Q: The target is an OmpA-like domain-containing protein from Alphaproteobacteria.

Target sequence: MCENVAFTVYFEWDKSDLTAAAHDLIASAANKAQRCTITLATVTGYTDKSGSKRYNVGLSKRRAEIVRGELVSRGVNGGLITIDYKGESDPAVQTPDGAREPLNRRSAVFIQVR

Starting nanobody: QVQLQESGGGLVQAGGSLRLSCTTSGFNVLNYAISWFRQAPGEEREFVGAIVVIFDKTYYADSVKGRFTISRDNAKNTFYLQMNSLKTEDTAVYYCAAVSLAFLKIRNSKAYAYWGQGTQVTVSS

Modelled complex:
């Protein structure tokens, strides 16, 4: 049965590097999705509210791009992947401005299959 | 295939305690937040608390902080809401709910894709 795949990878404070756990998660998700026909994928990068809004837009972009790169390295057609990045806006957990929140330091991935 | 089922509701005197259970199946809990919401008659669903298993981190509404505790059975995909020092305003139908971390808005009931049927908690004076 082909089911869409959704998952999130998390980042350490002020980093866009993939952890070993993130690599494993992306590999597993790519393998599952590739049992089916991938029709599109979205990767959206985010930050917490520590740091400036302008800096965080750039960081969120880097977080989305590295996840896209890993998906491509695992065989996902890059032409099907849409990048978005929100900086510190649209948080998973509302916090005061300036706060570090590991649940907000993320790239959210959705892979649509048929 | 994703299922959540609440149990443990009932009638309890103010000041008393009650423990609710939420049994989950059909998903990897490490990829989800498991949350409790409640709804009194004529009111909107209200966030009570959540656990994000991958970070071992809990979140609580201010109205229950210090009185309610969320925990998990390591051997089973069962989550508990321990409710202490209950007040009459805690009377509601309590729901457990799940949302993928990909779509997480931890306090927003509209983000949650999967819901149990609810269990009634009634706190008498």
């Amino acid at each position: 049965m082909c089911e869409n795949v959704a998952f999130t990878v998390y980042f350490e404070w002020d980093k866009s590097d993939l952890t070993a756990a993130a690599h494993d998660l992306i590999a597993s998700a790519a393998n599952k999705a590739q049992r089916c026909t991938i029709t599109l994928a979205t990767v959206t990068g985010y930050t917490d509210k520590s740091g400036s809004k302008r800096y965080n837009v750039g960081l969120s972009k880097r977080r989305a791009e590295i996840v896209r790169g890993e998906l491509v390295s695992r065989g996902v057609n890059g032409g099907l992947i849409t990048i978005d990045y929100k900086g510190e806006s649209d948080p998973a957990v509302q916090t005061p401005d300036g706060a570090r929140e590991p649940l907000n330091r993320r790239s959210a991935v959705f892979i649509q299959v048929r | 295939q994703v299922q959540l089922q609440e149990s443990g509701g009932g009638l309890v005197q103010a000041g008393g305690s009650l423990r609710l259970s939420c049994t989950t199946s059909g998903f990897n809990v490490l990829n989800y937040a498991i949350s409790w919401f409640r709804q009194a008659p004529g009111e909107e669903r209200e966030f009570v608390g959540a656990i994000v298993v991958i970070f071992d981190k809990t979140y609580y509404a201010d109205s229950v902080k210090g009185r309610f505790t969320i925990s998990r059975d390591n051997a089973k995909n069962t989550f508990y809401l321990q409710m202490n020092s209950l007040k009459t305003e805690d009377t509601a139908v309590y729901y457990c709910a799940a949302v993928s971390l990909a779509f997480l808005k931890i306090r927003n009931s509209k983000a949650y894709a999967y819901w149990g049927q609810g269990t009634q908690v009634t706190v008498s004076s």

A: All structures and binding effects here are computed predictions, not experimental measurements.

Q: Numbering each chain sequentially, what does Phe55Val do in the nanobody's CDR2?

A: It ranks worse than the starting design, which remains the template for further swaps. Phe55 rests against the target's Tyr10, Pro102 and Leu103, whereas the valine variant cannot be placed reliably on the target. Valine may be too short to span this hydrophobic patch.

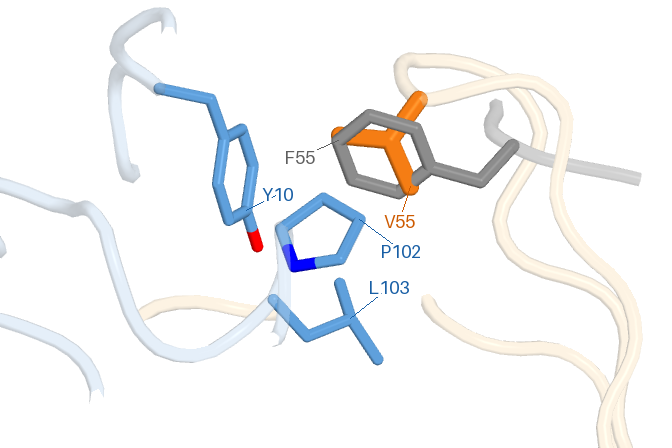
Phe55Val, with the old side chain in gray, the new one in orange, and target residues Tyr10, Pro102 and Leu103 in blue. Throughout, dashed lines are the polar contacts of just the one model drawn; the text follows the consensus of the predictions, so the two can differ.

Q: What about Phe55Ile?

A: That is a predicted gain, and it becomes the template. Isoleucine keeps the same partners, and other binder residues pick up contacts: Ile54 with target Tyr10, Lys57 with Pro102, and Leu104 with Leu103. Larger than valine but smaller than phenylalanine, it plausibly fills the patch while letting its neighbors settle closer.

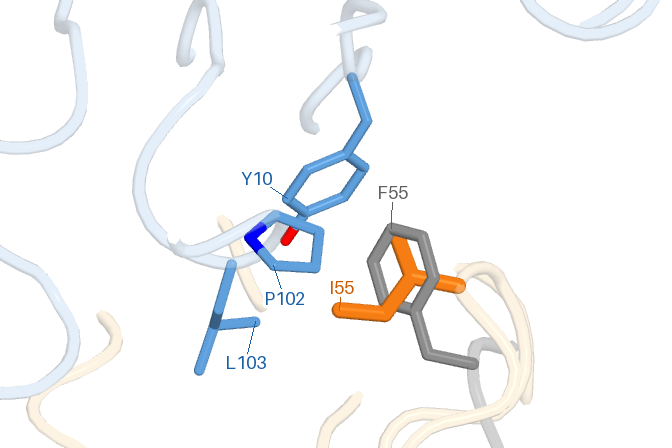
Phe55Ile beside target residues Tyr10, Pro102 and Leu103.

Q: How does Val52Phe fare, also in CDR2?

A: It is strongly disfavored by the calculation. Val52 sits against target Leu103, and with phenylalanine no dependable binding arrangement emerges. The ring probably needs more room than this spot offers.

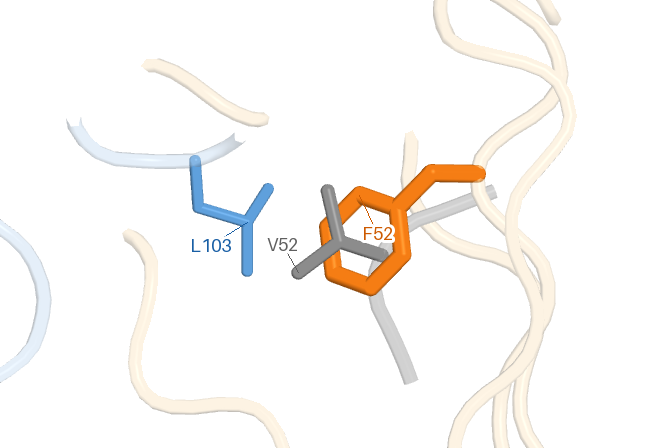
Val52Phe beside target residue Leu103.

Q: And Ala102Ser, in CDR3?

A: It is expected to be a much weaker binder. Ala102 lies along a target strand, touching Ala6 and Phe7 and forming a backbone hydrogen bond to Thr8. The serine variant's placement is uncertain, but a hydroxyl may be costly to bury where a methyl group fits.

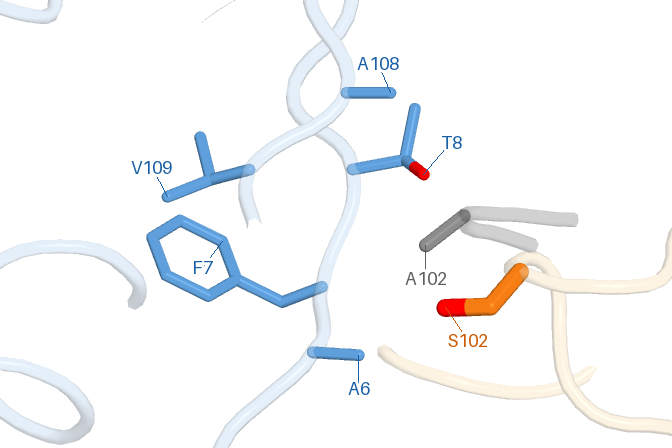
Ala102Ser with target residues Ala6, Phe7, Thr8, Ala108 and Val109.

Q: What happens with Lys57Phe in CDR2?

A: There is a large predicted loss. Phenylalanine still touches target Pro102 but cannot replace lysine's salt bridge to Glu101. In CDR3, Leu104 loses its contact with target Ala92 and Ile106 its backbone hydrogen bond to that residue, while Lys105 no longer sits near target Arg106. The damage may therefore reflect a wider shift as well as the missing charge.

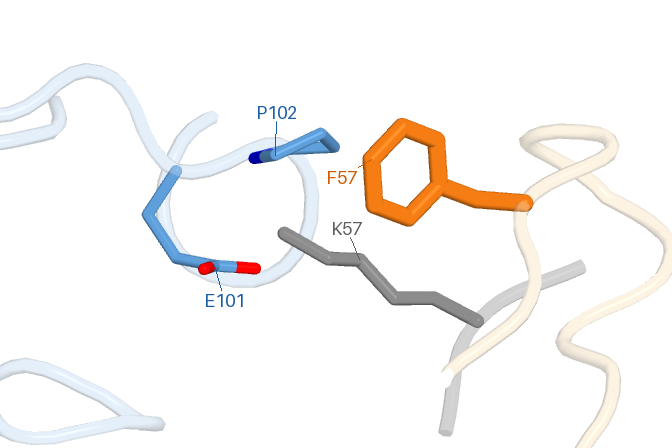
Lys57Phe beside target residues Glu101 and Pro102.

Q: How does Ala102Leu compare with the template?

A: It ranks far worse. Alanine's fit against target Ala6, Phe7 and Thr8 gives way to a complex too uncertain to interpret. Since both polar serine and hydrophobic leucine do poorly, limited space is the simplest shared explanation.

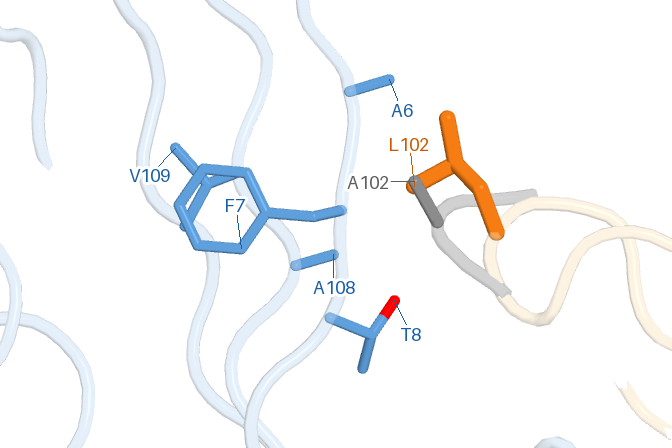
Ala102Leu with target residues Ala6, Phe7, Thr8, Ala108 and Val109.

Q: What does Ile54Gln do in CDR2?

A: It ranks about the same, so Ile54 stays. Isoleucine touches target Tyr10; glutamine touches Val9 too and hydrogen-bonds to the backbone of Thr8 and Tyr10. The binder's Asn31 also gains contact with target Phe7 and hydrogen bonds to the backbone of Ala6 and Thr8. However, binder Lys57 loses its salt bridge, and Tyr59 its packing against target Val93 and Glu101. These changes may cancel out.

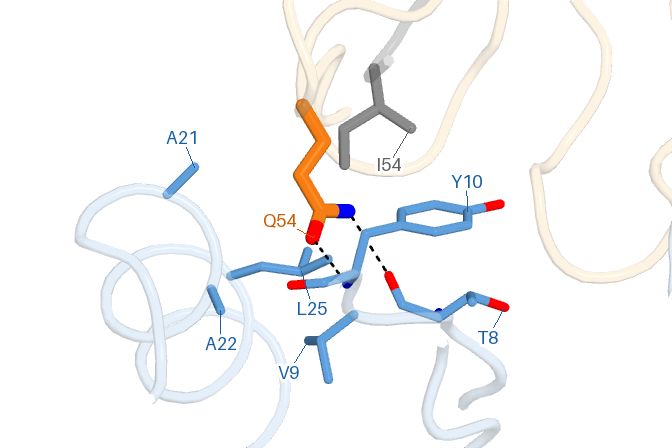
Ile54Gln with target residues Thr8, Val9, Tyr10, Ala21, Ala22 and Leu25.

Q: And Lys105Tyr in CDR3?

A: It is a much poorer predicted binder. Lys105 forms a salt bridge with Asp90 and a hydrogen bond to the backbone of Pro91 in a target loop, despite the target's positively charged Arg106 nearby. The tyrosine variant finds no convincing position. A rigid, neutral ring seems ill suited to a site occupied by a flexible, charged chain.

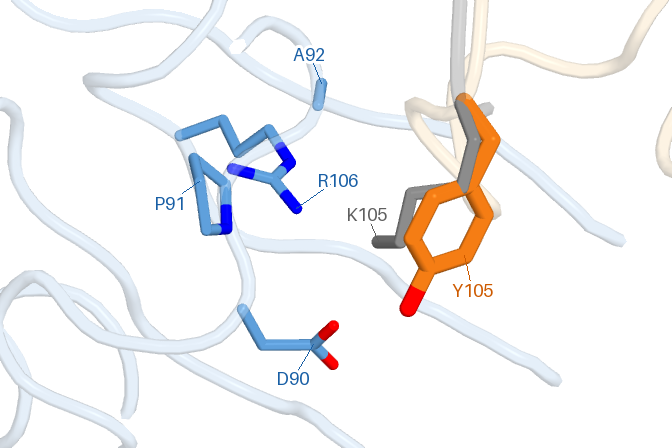
Lys105Tyr laid onto the template's pose, with target residues Asp90, Pro91, Ala92 and Arg106.

Q: What about Ile106Leu, next door?

A: It is strongly favored by the calculation and joins Phe55Ile in the template. Both residues make a backbone-to-backbone hydrogen bond with target Ala92 and nestle against Val93 and Leu103, while binder Tyr59 loses its contact with Val93. The contacts do not explain so large a gain, though leucine's different branching may fit the surface more comfortably.

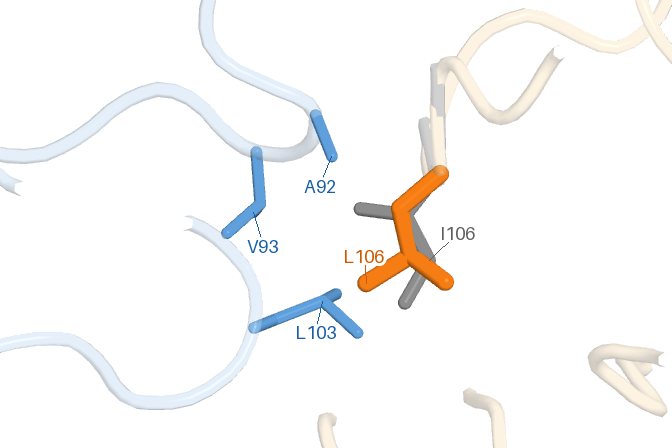
Ile106Leu beside target residues Ala92, Val93 and Leu103.

Q: On that template, how does Lys105Phe do?

A: It ranks far worse. Here lysine pairs with target Asp90 and hydrogen-bonds to the backbone of Asp90 and Pro91. Phenylalanine's side chain can do neither, and the variant yields no trustworthy complex, again suggesting that a neutral ring is a mismatch for this loop.

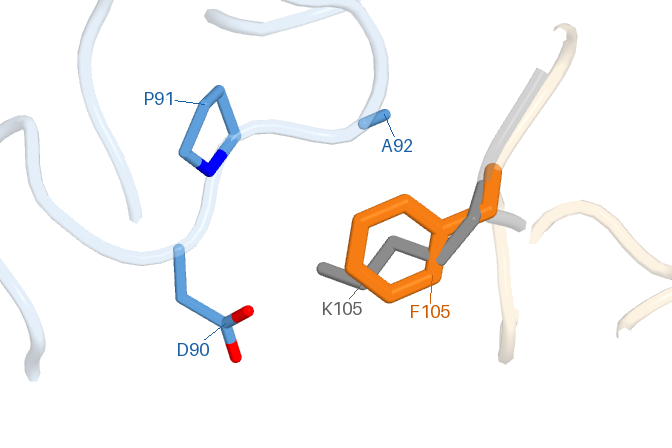
Lys105Phe laid onto the template's pose, with target residues Asp90, Pro91 and Ala92.

Q: What is the effect of Asn31Val in CDR1?

A: It brings a large predicted loss. Asn31 only grazes target Ala6, Phe7 and Leu25, yet with valine the nanobody has no well-defined placement. Such light contacts do not account for the result; asparagine might help maintain the shape of CDR1.

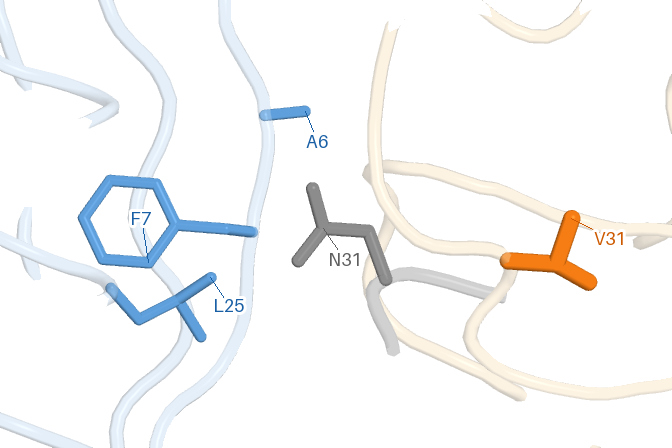
Asn31Val laid onto the template's pose, with target residues Ala6, Phe7 and Leu25.

Q: And Ile54Leu in CDR2?

A: Predicted binding is essentially unchanged, and the template keeps isoleucine. Leucine retains the contact with target Tyr10 and reaches Leu25, but binder Lys57 loses its salt bridge to Glu101. As with glutamine, added contact here comes with a loss elsewhere.

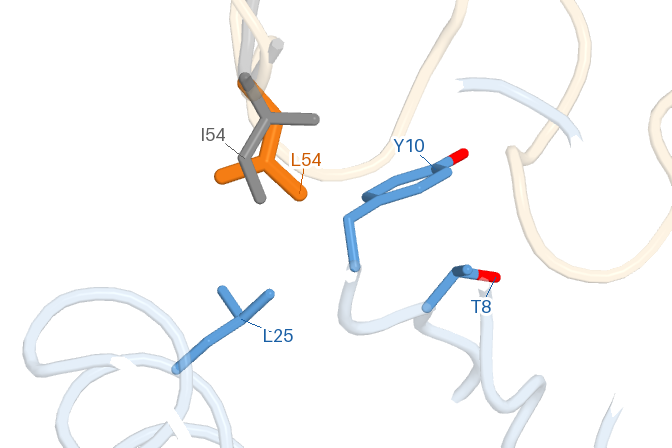
Ile54Leu beside target residues Thr8, Tyr10 and Leu25.

Q: What does Lys105Tyr do now that Leu106 is present?

A: It is again strongly disfavored by the calculation. Lysine's links to target Asp90 and Pro91 are given up, and no reliable arrangement takes their place. The penalty thus appears with either isoleucine or leucine next door.

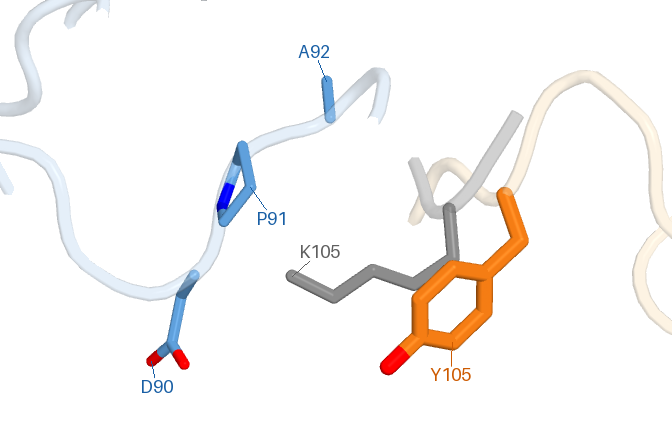
Lys105Tyr with target residues Asp90, Pro91 and Ala92.

Q: How does Ser100Asn fare in CDR3?

A: It is expected to be a stronger binder and is carried into the template. Serine only brushes target Ala6, whereas asparagine lies against it and hydrogen-bonds to its backbone. Binder Leu101 loses its backbone hydrogen bond to target Thr8, and Ala102 its contact with Ala6. The longer polar side chain's hold on the strand apparently outweighs those losses.

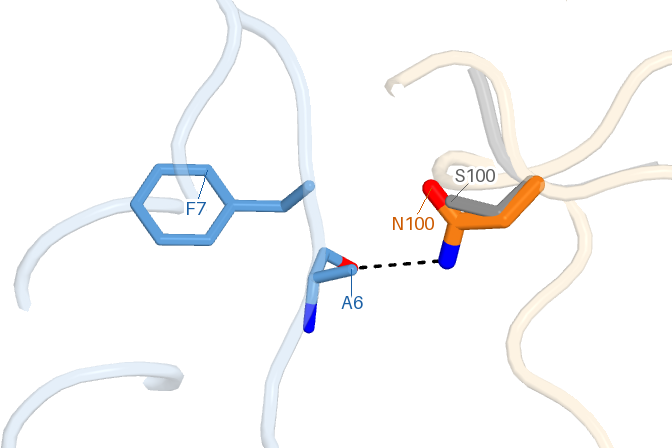
Ser100Asn beside target residues Ala6 and Phe7.

Q: What about the adjacent swap, Leu101Phe?

A: That variant is a far poorer predicted binder. Leu101 leans on target Tyr10, and with phenylalanine the calculation cannot settle on a credible complex. Aromatic rings can stack, but the space here may not allow it.

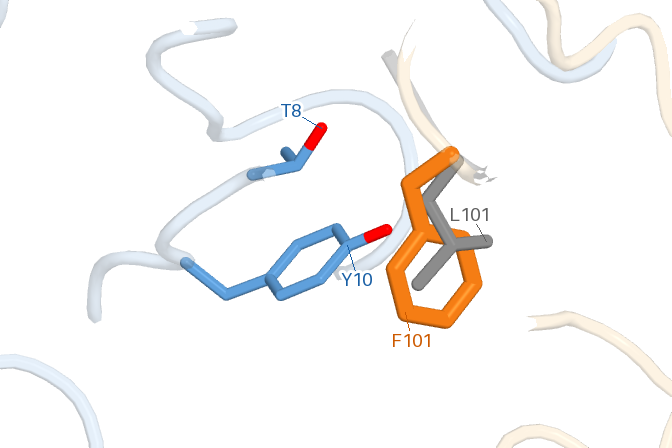
Leu101Phe beside target residues Thr8 and Tyr10.

Q: And Leu101Ile?

A: It also ranks far worse. Isoleucine keeps the contact with target Tyr10 and adds Thr8, but binder Leu104 loses touch with target Ala92. Branching nearer the backbone may shift CDR3. Together with the phenylalanine result, this suggests that the position depends on leucine's shape as well as its hydrophobicity.

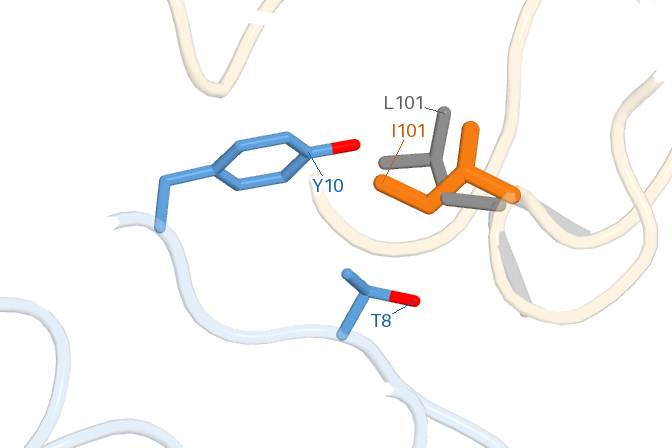
Leu101Ile beside target residues Thr8 and Tyr10.

Q: What does Lys105Arg do?

A: It ranks roughly level with the template, so lysine stays. Arginine only skims target Asp90 and Ala92, without lysine's salt bridge, its hydrogen bond to Pro91 or its closeness to target Arg106. Reduced repulsion may offset the lost bonds. A flexible, positive side chain seems to matter more than that particular salt bridge.

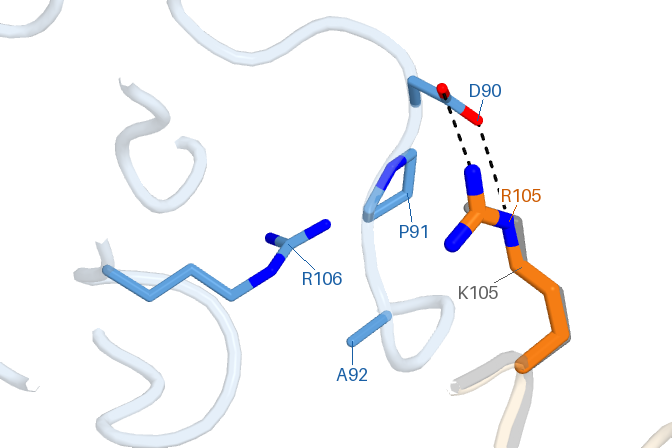
Lys105Arg with target residues Asp90, Pro91, Ala92 and Arg106.

Q: Which design comes out best overall?

A: Phe55Ile+Ser100Asn+Ile106Leu, which ranks far better than the start and has a confidently predicted interface.

Its sequence is: QVQLQESGGGLVQAGGSLRLSCTTSGFNVLNYAISWFRQAPGEEREFVGAIVVIIDKTYYADSVKGRFTISRDNAKNTFYLQMNSLKTEDTAVYYCAAVNLAFLKLRNSKAYAYWGQGTQVTVSS

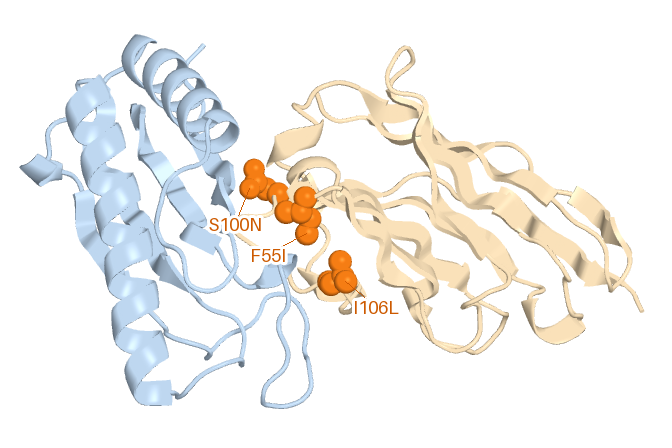
The whole final complex, with the target in pale blue, the binder in pale orange, and the side chains changed by Phe55Ile+Ser100Asn+Ile106Leu as orange spheres.

Q: What does this target want from a binder?

A: The predictions favor closely fitted aliphatic side chains over the target's Tyr10, Pro102 and Leu103 and the loop residues Ala92 and Val93. The binder covers these with Val52, Ile55, Leu101, Leu104 and Leu106. Shape counts: leucine ranks far above isoleucine at both 101 and 106, and isoleucine above valine and phenylalanine at 55.

Along the target strand from Ala6 to Thr8, they favor asparagine at binder position 100 to bond with the backbone, a small alanine at 102, and asparagine over valine at 31. Binder Phe103 also touches target Ala6 and Phe110, and binder Tyr59 hydrogen-bonds to Glu101, though these two and Leu104 have no variants for comparison. Facing the target's acidic Glu101 and Asp90, the predictions favor lysine at 57 and lysine or arginine at 105, respectively. Position 54 is more forgiving, accepting isoleucine, leucine or glutamine.

The choices they disfavor are aromatic rings at binder positions 52, 55, 57, 101 and 105, and enlarging Ala102 to serine or leucine. Extra contacts alone do not ensure a predicted gain, since they can come at the expense of others across the interface.